Substitutions in a nanobody against N-(5'-phosphoribosyl)anthranilate isomerase

The target was N-(5'-phosphoribosyl)anthranilate isomerase from Pseudomonadota: MAVANNEIVGTYRKPNDCSMAIRVKICGITRVEDALAAAHSGADAVGFVFWQHSARYVTAEKARDIIAALPPFLAKVGVYVDPDPDWVRETSSLAGLDLLQFHGDEPPAFCRQFTLPYIKAVRVRAGLDLLQYATFYKGASGLLLDTYVAGEPGGTGHAFDWDLIPQTLPLPLILSGGLHPGNVAEAIQRTQPWAVDVSSGVEVAKGIKDAGKIAALMQGVRNSERL

The starting nanobody, numbered sequentially along its chain, was: QVQLVESGGGLVQAGGSLRLSCAASGFTLPILNDHWYRQAPGKEREWVAAIYLSSGSTHYADSVKGRFTISRDNAKNTVYLQMNSLKPEDTAVYYCNVGALGEDEYIDNYWGQGTQVTVSA

Modelled complex:
Amino acid sequence: MAVANNEIVGTYRKPNDCSMAIRVKICGITRVEDALAAAHSGADAVGFVFWQHSARYVTAEKARDIIAALPPFLAKVGVYVDPDPDWVRETSSLAGLDLLQFHGDEPPAFCRQFTLPYIKAVRVRAGLDLLQYATFYKGASGLLLDTYVAGEPGGTGHAFDWDLIPQTLPLPLILSGGLHPGNVAEAIQRTQPWAVDVSSGVEVAKGIKDAGKIAALMQGVRNSERL
Amino acid sequence: QVQLVESGGGLVQAGGSLRLSCAASGFTLPILNDHWYRQAPGKEREWVAAIYLSSGSTHYADSVKGRFTISRDNAKNTVYLQMNSLKPEDTAVYYCNVGALGEDEYIDNYWGQGTQVTVSA
């Protein structure tokens, strides 16, 4: 019988050289060359935004064409914000997704209605209780913490305090929000997540990735693994 | 500035009907969806119904499908929940939730204060 253990799930970093590699998702892919750059730099997943109000929105047909050009073993993630369930079914099937990311205020029952596994994103806010949130979404494959603070000038003038993230959680943690080559190693060192998720931090313009920044990000992730 | 005013709750016998309303005002960015949630004493808040403004589509939790109908009057910026064939297990505080376009590619969610529905046996 398998034993679910919060320490096992929340402590994915081991002292072994490569046994607990940090996974990387490059999100907001809009072009085939950017998806290929992510794959060739060693990213583990790419994300496609299926929310029409996003600057990084792509049609399911465009995502399908990009996905068809990718090498194997790369996870294909669809990103949704409080979506119509019919929209999720249409886009995920047409594009050929592996995983759903719900980035709105979708309740657990909403998230469970689909055949694909899902990760649940939460936004940082005052009074956020990540442990209780992980309990509410225990059916998810992971919890994505979005540290971006909308509507705050420069994020209040203070760096987000990664030490507020609990040492253990009952779900794998994906750290997101404001990550880039210059801060990713510190973020991993402080939080020891299962994965990091990066979008704007590797871009030259909204929805347009920079292969050099992706490579620099991956190097930062590799460097953090030796600490 | 943003206000959600829920009304229509009350005490009703099993088999009866109620119609809940949620009037929204003060929004400066587009409303994208409306939801109803409920919370019974000692239980977690659960989703009940949704309406999506762009498609007009409606969705319901299995426990209320066929008995509850969500609808919207766009002129009044008001969402409704028609609750028919009420059962004692429908007893809860009902909450309106409005998702509106936020800055930086997010949806901001706004909650009403809730209205009590009590269904007697």

All structures and binding outcomes described here came from computer prediction, and none was measured.

Candidate 1. H59R changed a CDR2 histidine that hydrogen-bonded to target D84 and packed against target P85. Predicted binding was reduced relative to the starting design, which remained the baseline. The variant could not be placed on the target with confidence, so its contacts were unknown. Arginine might seem a natural partner for an aspartate, but its long, flexible chain may have been a poor replacement for a compact ring that both bonded and packed.

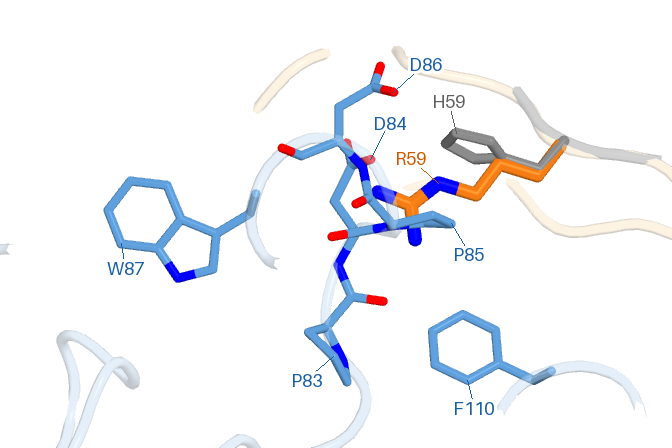
H59R laid onto the earlier design's pose near target D84, P85 and D86, with the old side chain in gray, the new one in orange and target residues in blue. Only one of the repeated predictions is pictured each time, with dashes for its possible hydrogen bonds; only those that persist from model to model count as bonds in the text.

Candidate 2. S57D replaced a CDR2 serine that also hydrogen-bonded to target D84. Computed binding went down, and the substitution was dropped. No reliable binding pose emerged. A plausible cause was the exchange of a hydrogen-bond donor for a negative charge beside the acidic target residues D84 and D86.

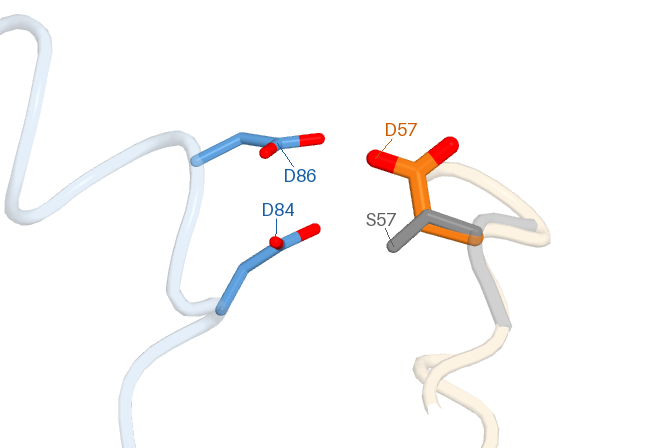
S57D superimposed on the earlier design's pose, beside target D84 and D86.

Candidate 3. S54N altered a CDR2 serine that had no consistent contact with the target. This candidate outperformed the baseline in silico and took its place. The asparagine made no steady contact either. Elsewhere, binder E105 stopped packing against target W51 and formed a backbone hydrogen bond with it. The contacts did not clearly explain the gain, which may have been indirect.

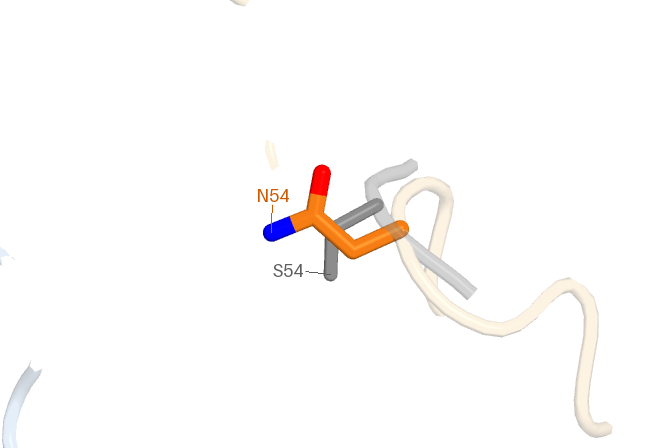
S54N in the binder, with no target residue near enough to be drawn.

Candidate 4. Y106F removed the hydroxyl from a CDR3 tyrosine that lay against target R123 and Y148. Predicted binding was improved, and the baseline became S54N+Y106F. The phenylalanine still touched R123 but now packed against target V81 and H103 in place of Y148. Without a polar tip that needed water or a bonding partner, the ring could probably settle more easily against these side chains.

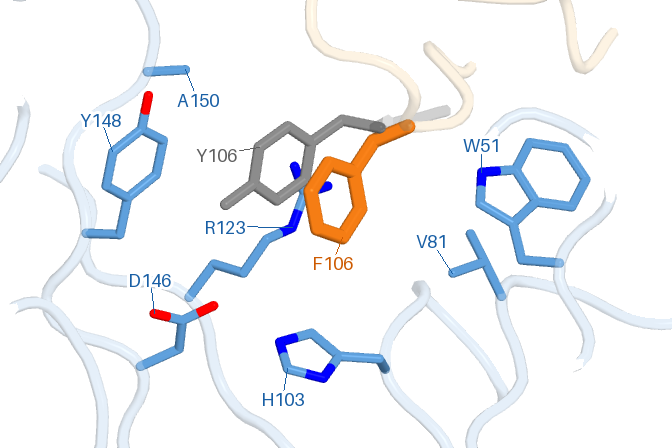
Y106F among target W51, V81, H103, R123, D146 and Y148.

Candidate 5. N109R replaced a CDR3 asparagine that hydrogen-bonded to target D105. The candidate scored far above the baseline in predicted binding, and S54N+Y106F+N109R was carried forward. The arginine formed a salt bridge with target D82 in place of the earlier bond. Its reach and positive charge likely suited this acidic stretch of loop better than a short, neutral amide did.

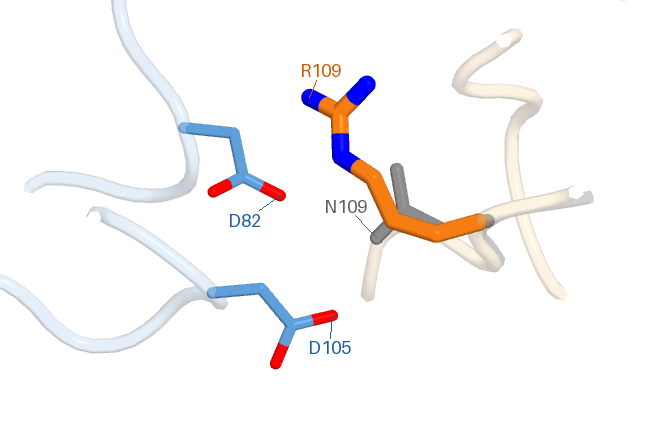
N109R with target D82 and D105.

Candidate 6. H59K returned to the CDR2 histidine that bonded to target D84 and rested on P85. The substitution was predicted to be damaging and was not kept. Lysine preserved the P85 packing and gained a salt bridge with target D86, but the bond to D84 disappeared, as did the bond from binder Y52 to the backbone of target P83. Together with H59R, this suggested that the shape and bonding geometry of histidine mattered more here than positive charge. A new salt bridge did not guarantee a net gain.

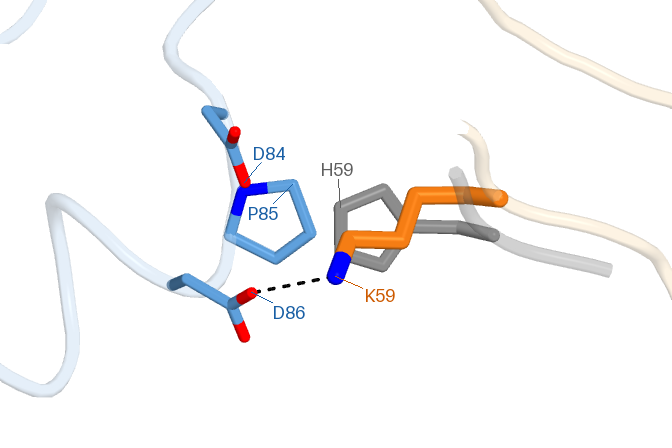
H59K beside target D84, P85 and D86.

Candidate 7. N54P put proline in place of the CDR2 asparagine, which in the baseline only grazed target Q52. Predicted binding was essentially unchanged, so N54 stayed. Proline had no steady contact of its own. Binder S55 lost its hydrogen bond to target D84 while binder S57 gained one to target D86, and the two shifts may have offset each other. Since proline served about as well as asparagine, the earlier gain at this position probably did not depend on the amide.

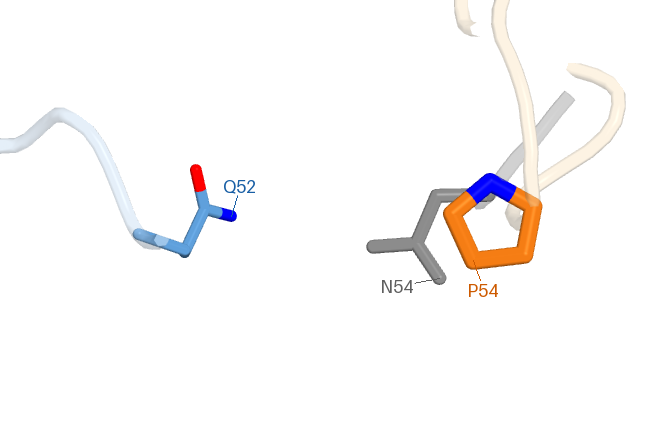
N54P near target Q52.

Candidate 8. E105A shortened a CDR3 glutamate whose contact with the target was a backbone hydrogen bond to W51. The variant underperformed in silico, leaving the baseline as it was. Alanine kept the same bond, so the contacts did not account for the loss. The glutamate side chain may have contributed through its charge or its influence on the loop's shape.

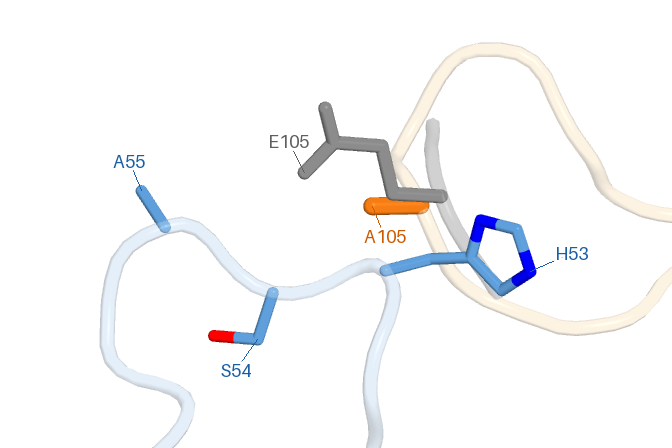
E105A alongside target H53, S54 and A55.

Candidate 9. Y52F took the hydroxyl off a CDR2 tyrosine that hydrogen-bonded to the backbone of target P83 and packed along P83, D84 and P85. Computed binding went down sharply, and tyrosine was retained. Phenylalanine kept all of that packing but could not form the bond. CDR3 also shifted: binder D104 lost its salt bridge with target R123, and binder F106 lost contact with target V81 and H103, although binder L101 and E105 gained packing on target W51 and S54, respectively. The hydroxyl probably helped to position the whole nanobody. The same chemical change had been favorable at position 106, where the baseline tyrosine made no hydrogen bond to the target.

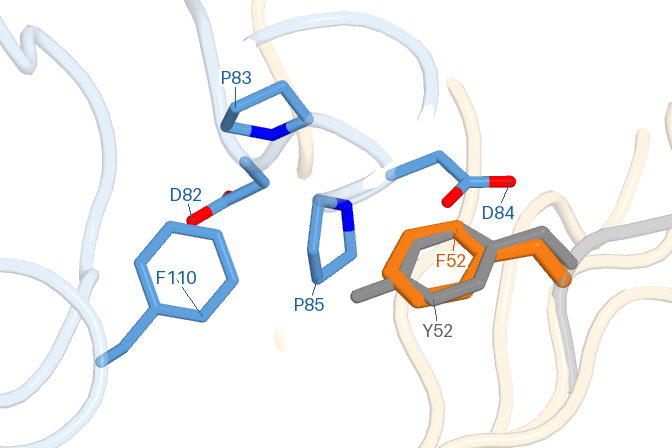
Y52F with target D82, P83, D84, P85 and F110.

Candidate 10. S57Q exchanged the CDR2 serine bonded to target D84 for a longer, neutral polar residue. Predicted binding was greatly reduced, and the substitution was discarded. The model found no dependable pose. Glutamine can donate hydrogen bonds, but its amide probably sat too far from the backbone to stand in for the serine hydroxyl. Charge repulsion alone therefore could not explain this position's sensitivity.

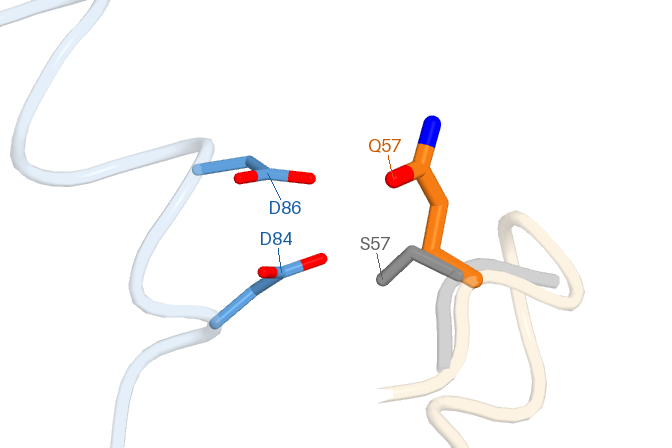
S57Q overlaid on the earlier design's pose, near target D84 and D86.

Candidate 11. S55Y placed a large aromatic residue at another CDR2 serine that hydrogen-bonded to target D84. It scored below the baseline in the predictions and went no further. The tyrosine packed against target D84, D86 and W87 and bonded to target E90, while binder L101 picked up contact with target W51. The hydrogen bond to D84 was gone, however. The broader contact apparently did not repay that loss and the cost of fitting a bulky ring against a largely acidic surface.

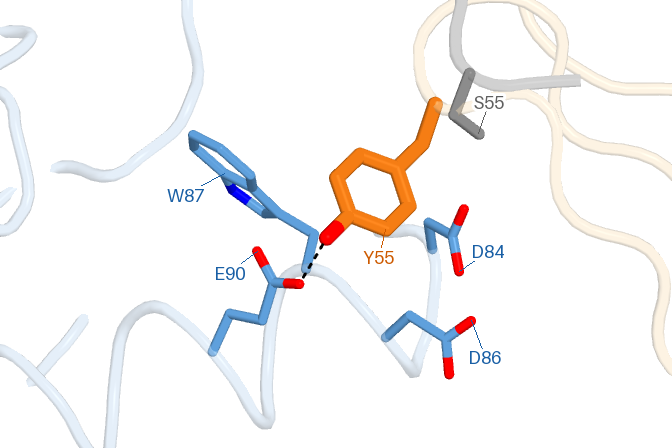
S55Y with target D84, D86, W87 and E90.

Candidate 12. Y52R introduced a positive charge in place of the CDR2 tyrosine that lay along target P83 to P85 and bonded to the P83 backbone. This was predicted to be severely damaging, and the baseline stood. No trustworthy pose was obtained. Despite the nearby aspartates, arginine probably could not reproduce a flat ring carrying a precisely placed hydroxyl, a reading consistent with Y52F.

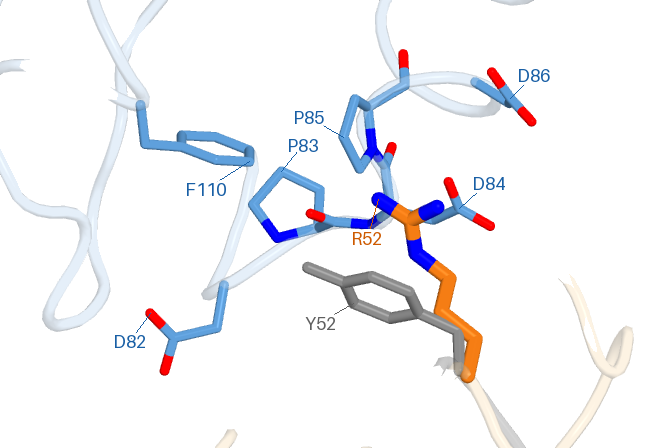
Y52R laid onto the earlier design's pose, with target D82 through D86 and F110.

Candidate 13. L32P changed a CDR1 leucine that packed against target W51 in the baseline. The candidate underperformed by a wide margin in silico, so leucine stayed. Proline still touched W51, binder L101 gained contact with that same residue, and binder N33 formed a hydrogen bond to the backbone of target D82. These contacts gave no explanation for the drop. Proline restricts the backbone and offers a smaller nonpolar surface, so it may have strained CDR1 or covered the tryptophan less well.

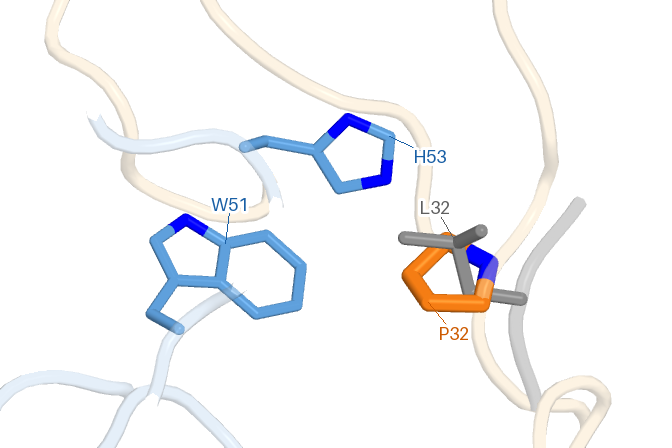
L32P next to target W51 and H53.

Candidate 14. S57I substituted a branched, nonpolar residue for the CDR2 serine bonded to target D84. Computed binding fell steeply, and the change was set aside. The variant's position on the target was too uncertain to assign contacts. Isoleucine added bulk and had no side-chain donor to offer D84. With aspartate and glutamine also disfavored, the simplest inference was that this site needed both the small size and the hydroxyl of serine.

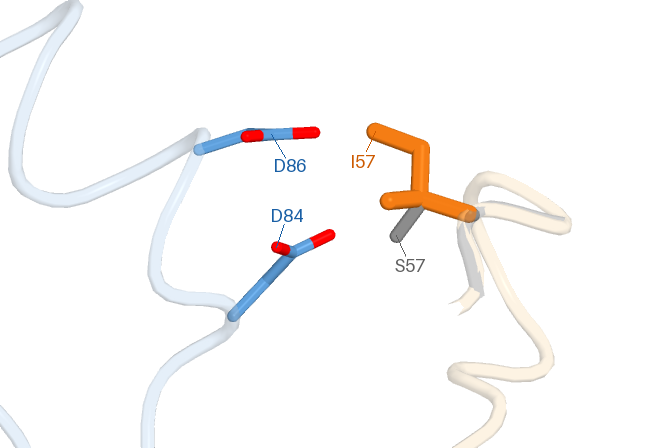
S57I superimposed on the earlier design's pose, with target D84 and D86.

Candidate 15. L101I swapped a CDR3 leucine that packed against target H53 for its isomer. Predicted binding was reduced, and the baseline was kept. Isoleucine touched the same histidine, so the contacts left the difference unexplained. Branching closer to the backbone may have slightly altered the packing or the loop's preferred shape.

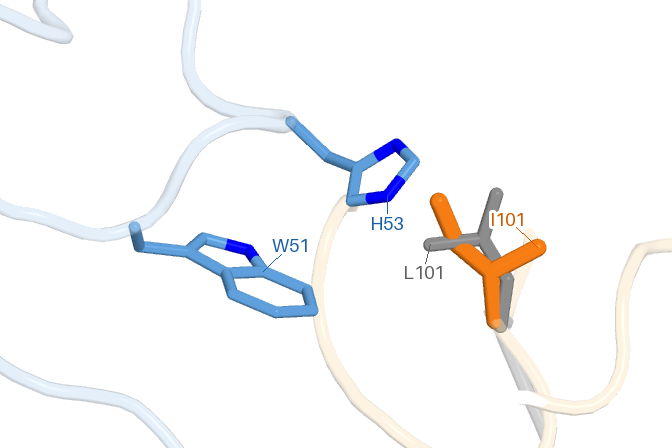
L101I near target W51 and H53.

The best design overall was S54N+Y106F+N109R. It had a confidently modelled interface and scored far above the starting nanobody in predicted binding. Its sequence was: QVQLVESGGGLVQAGGSLRLSCAASGFTLPILNDHWYRQAPGKEREWVAAIYLNSGSTHYADSVKGRFTISRDNAKNTVYLQMNSLKPEDTAVYYCNVGALGEDEFIDRYWGQGTQVTVSA

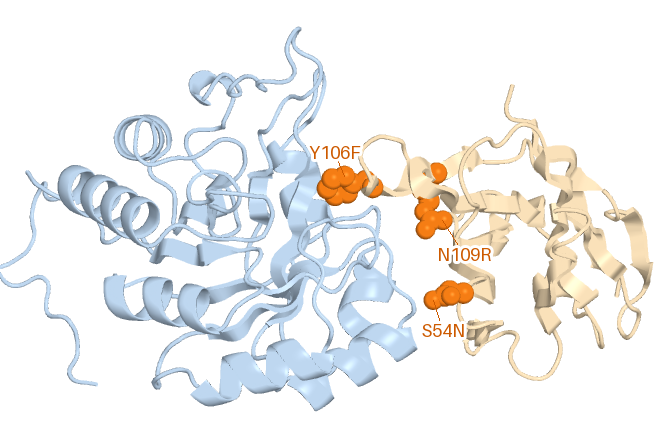
The whole final complex, with the target in pale blue, the binder in pale orange and the side chains that differ from the start as orange spheres.

Across these candidates, the predictions favored a precise fit to the target's stretch from V81 to P85. In CDR2, that meant tyrosine at binder position 52 to pack along the stretch and bond to the P83 backbone, with small serines at 55 and 57 and histidine at 59 all bonding to target D84. In CDR3, they favored arginine at 109 to pair with target D82, the largest single gain, and phenylalanine at 106 against target V81, H103 and R123. Leucines at binder positions 32 and 101 were preferred against target W51 and H53, as was glutamate over alanine at 105. Binder D104, paired with target R123, and binder I107, packed on target W51, V81 and D82, completed the modelled interface but were never varied. Binder position 54 lay at the margin and accepted asparagine or proline.

The predictions disfavored larger side chains at binder positions 55 and 57, loss of the Y52 hydroxyl, proline at 32 and isoleucine at 101. They also argued against adding positive charge simply because the surface was acidic: it helped at 109 but hurt at 52 and 59, where it replaced rings that both packed and hydrogen-bonded.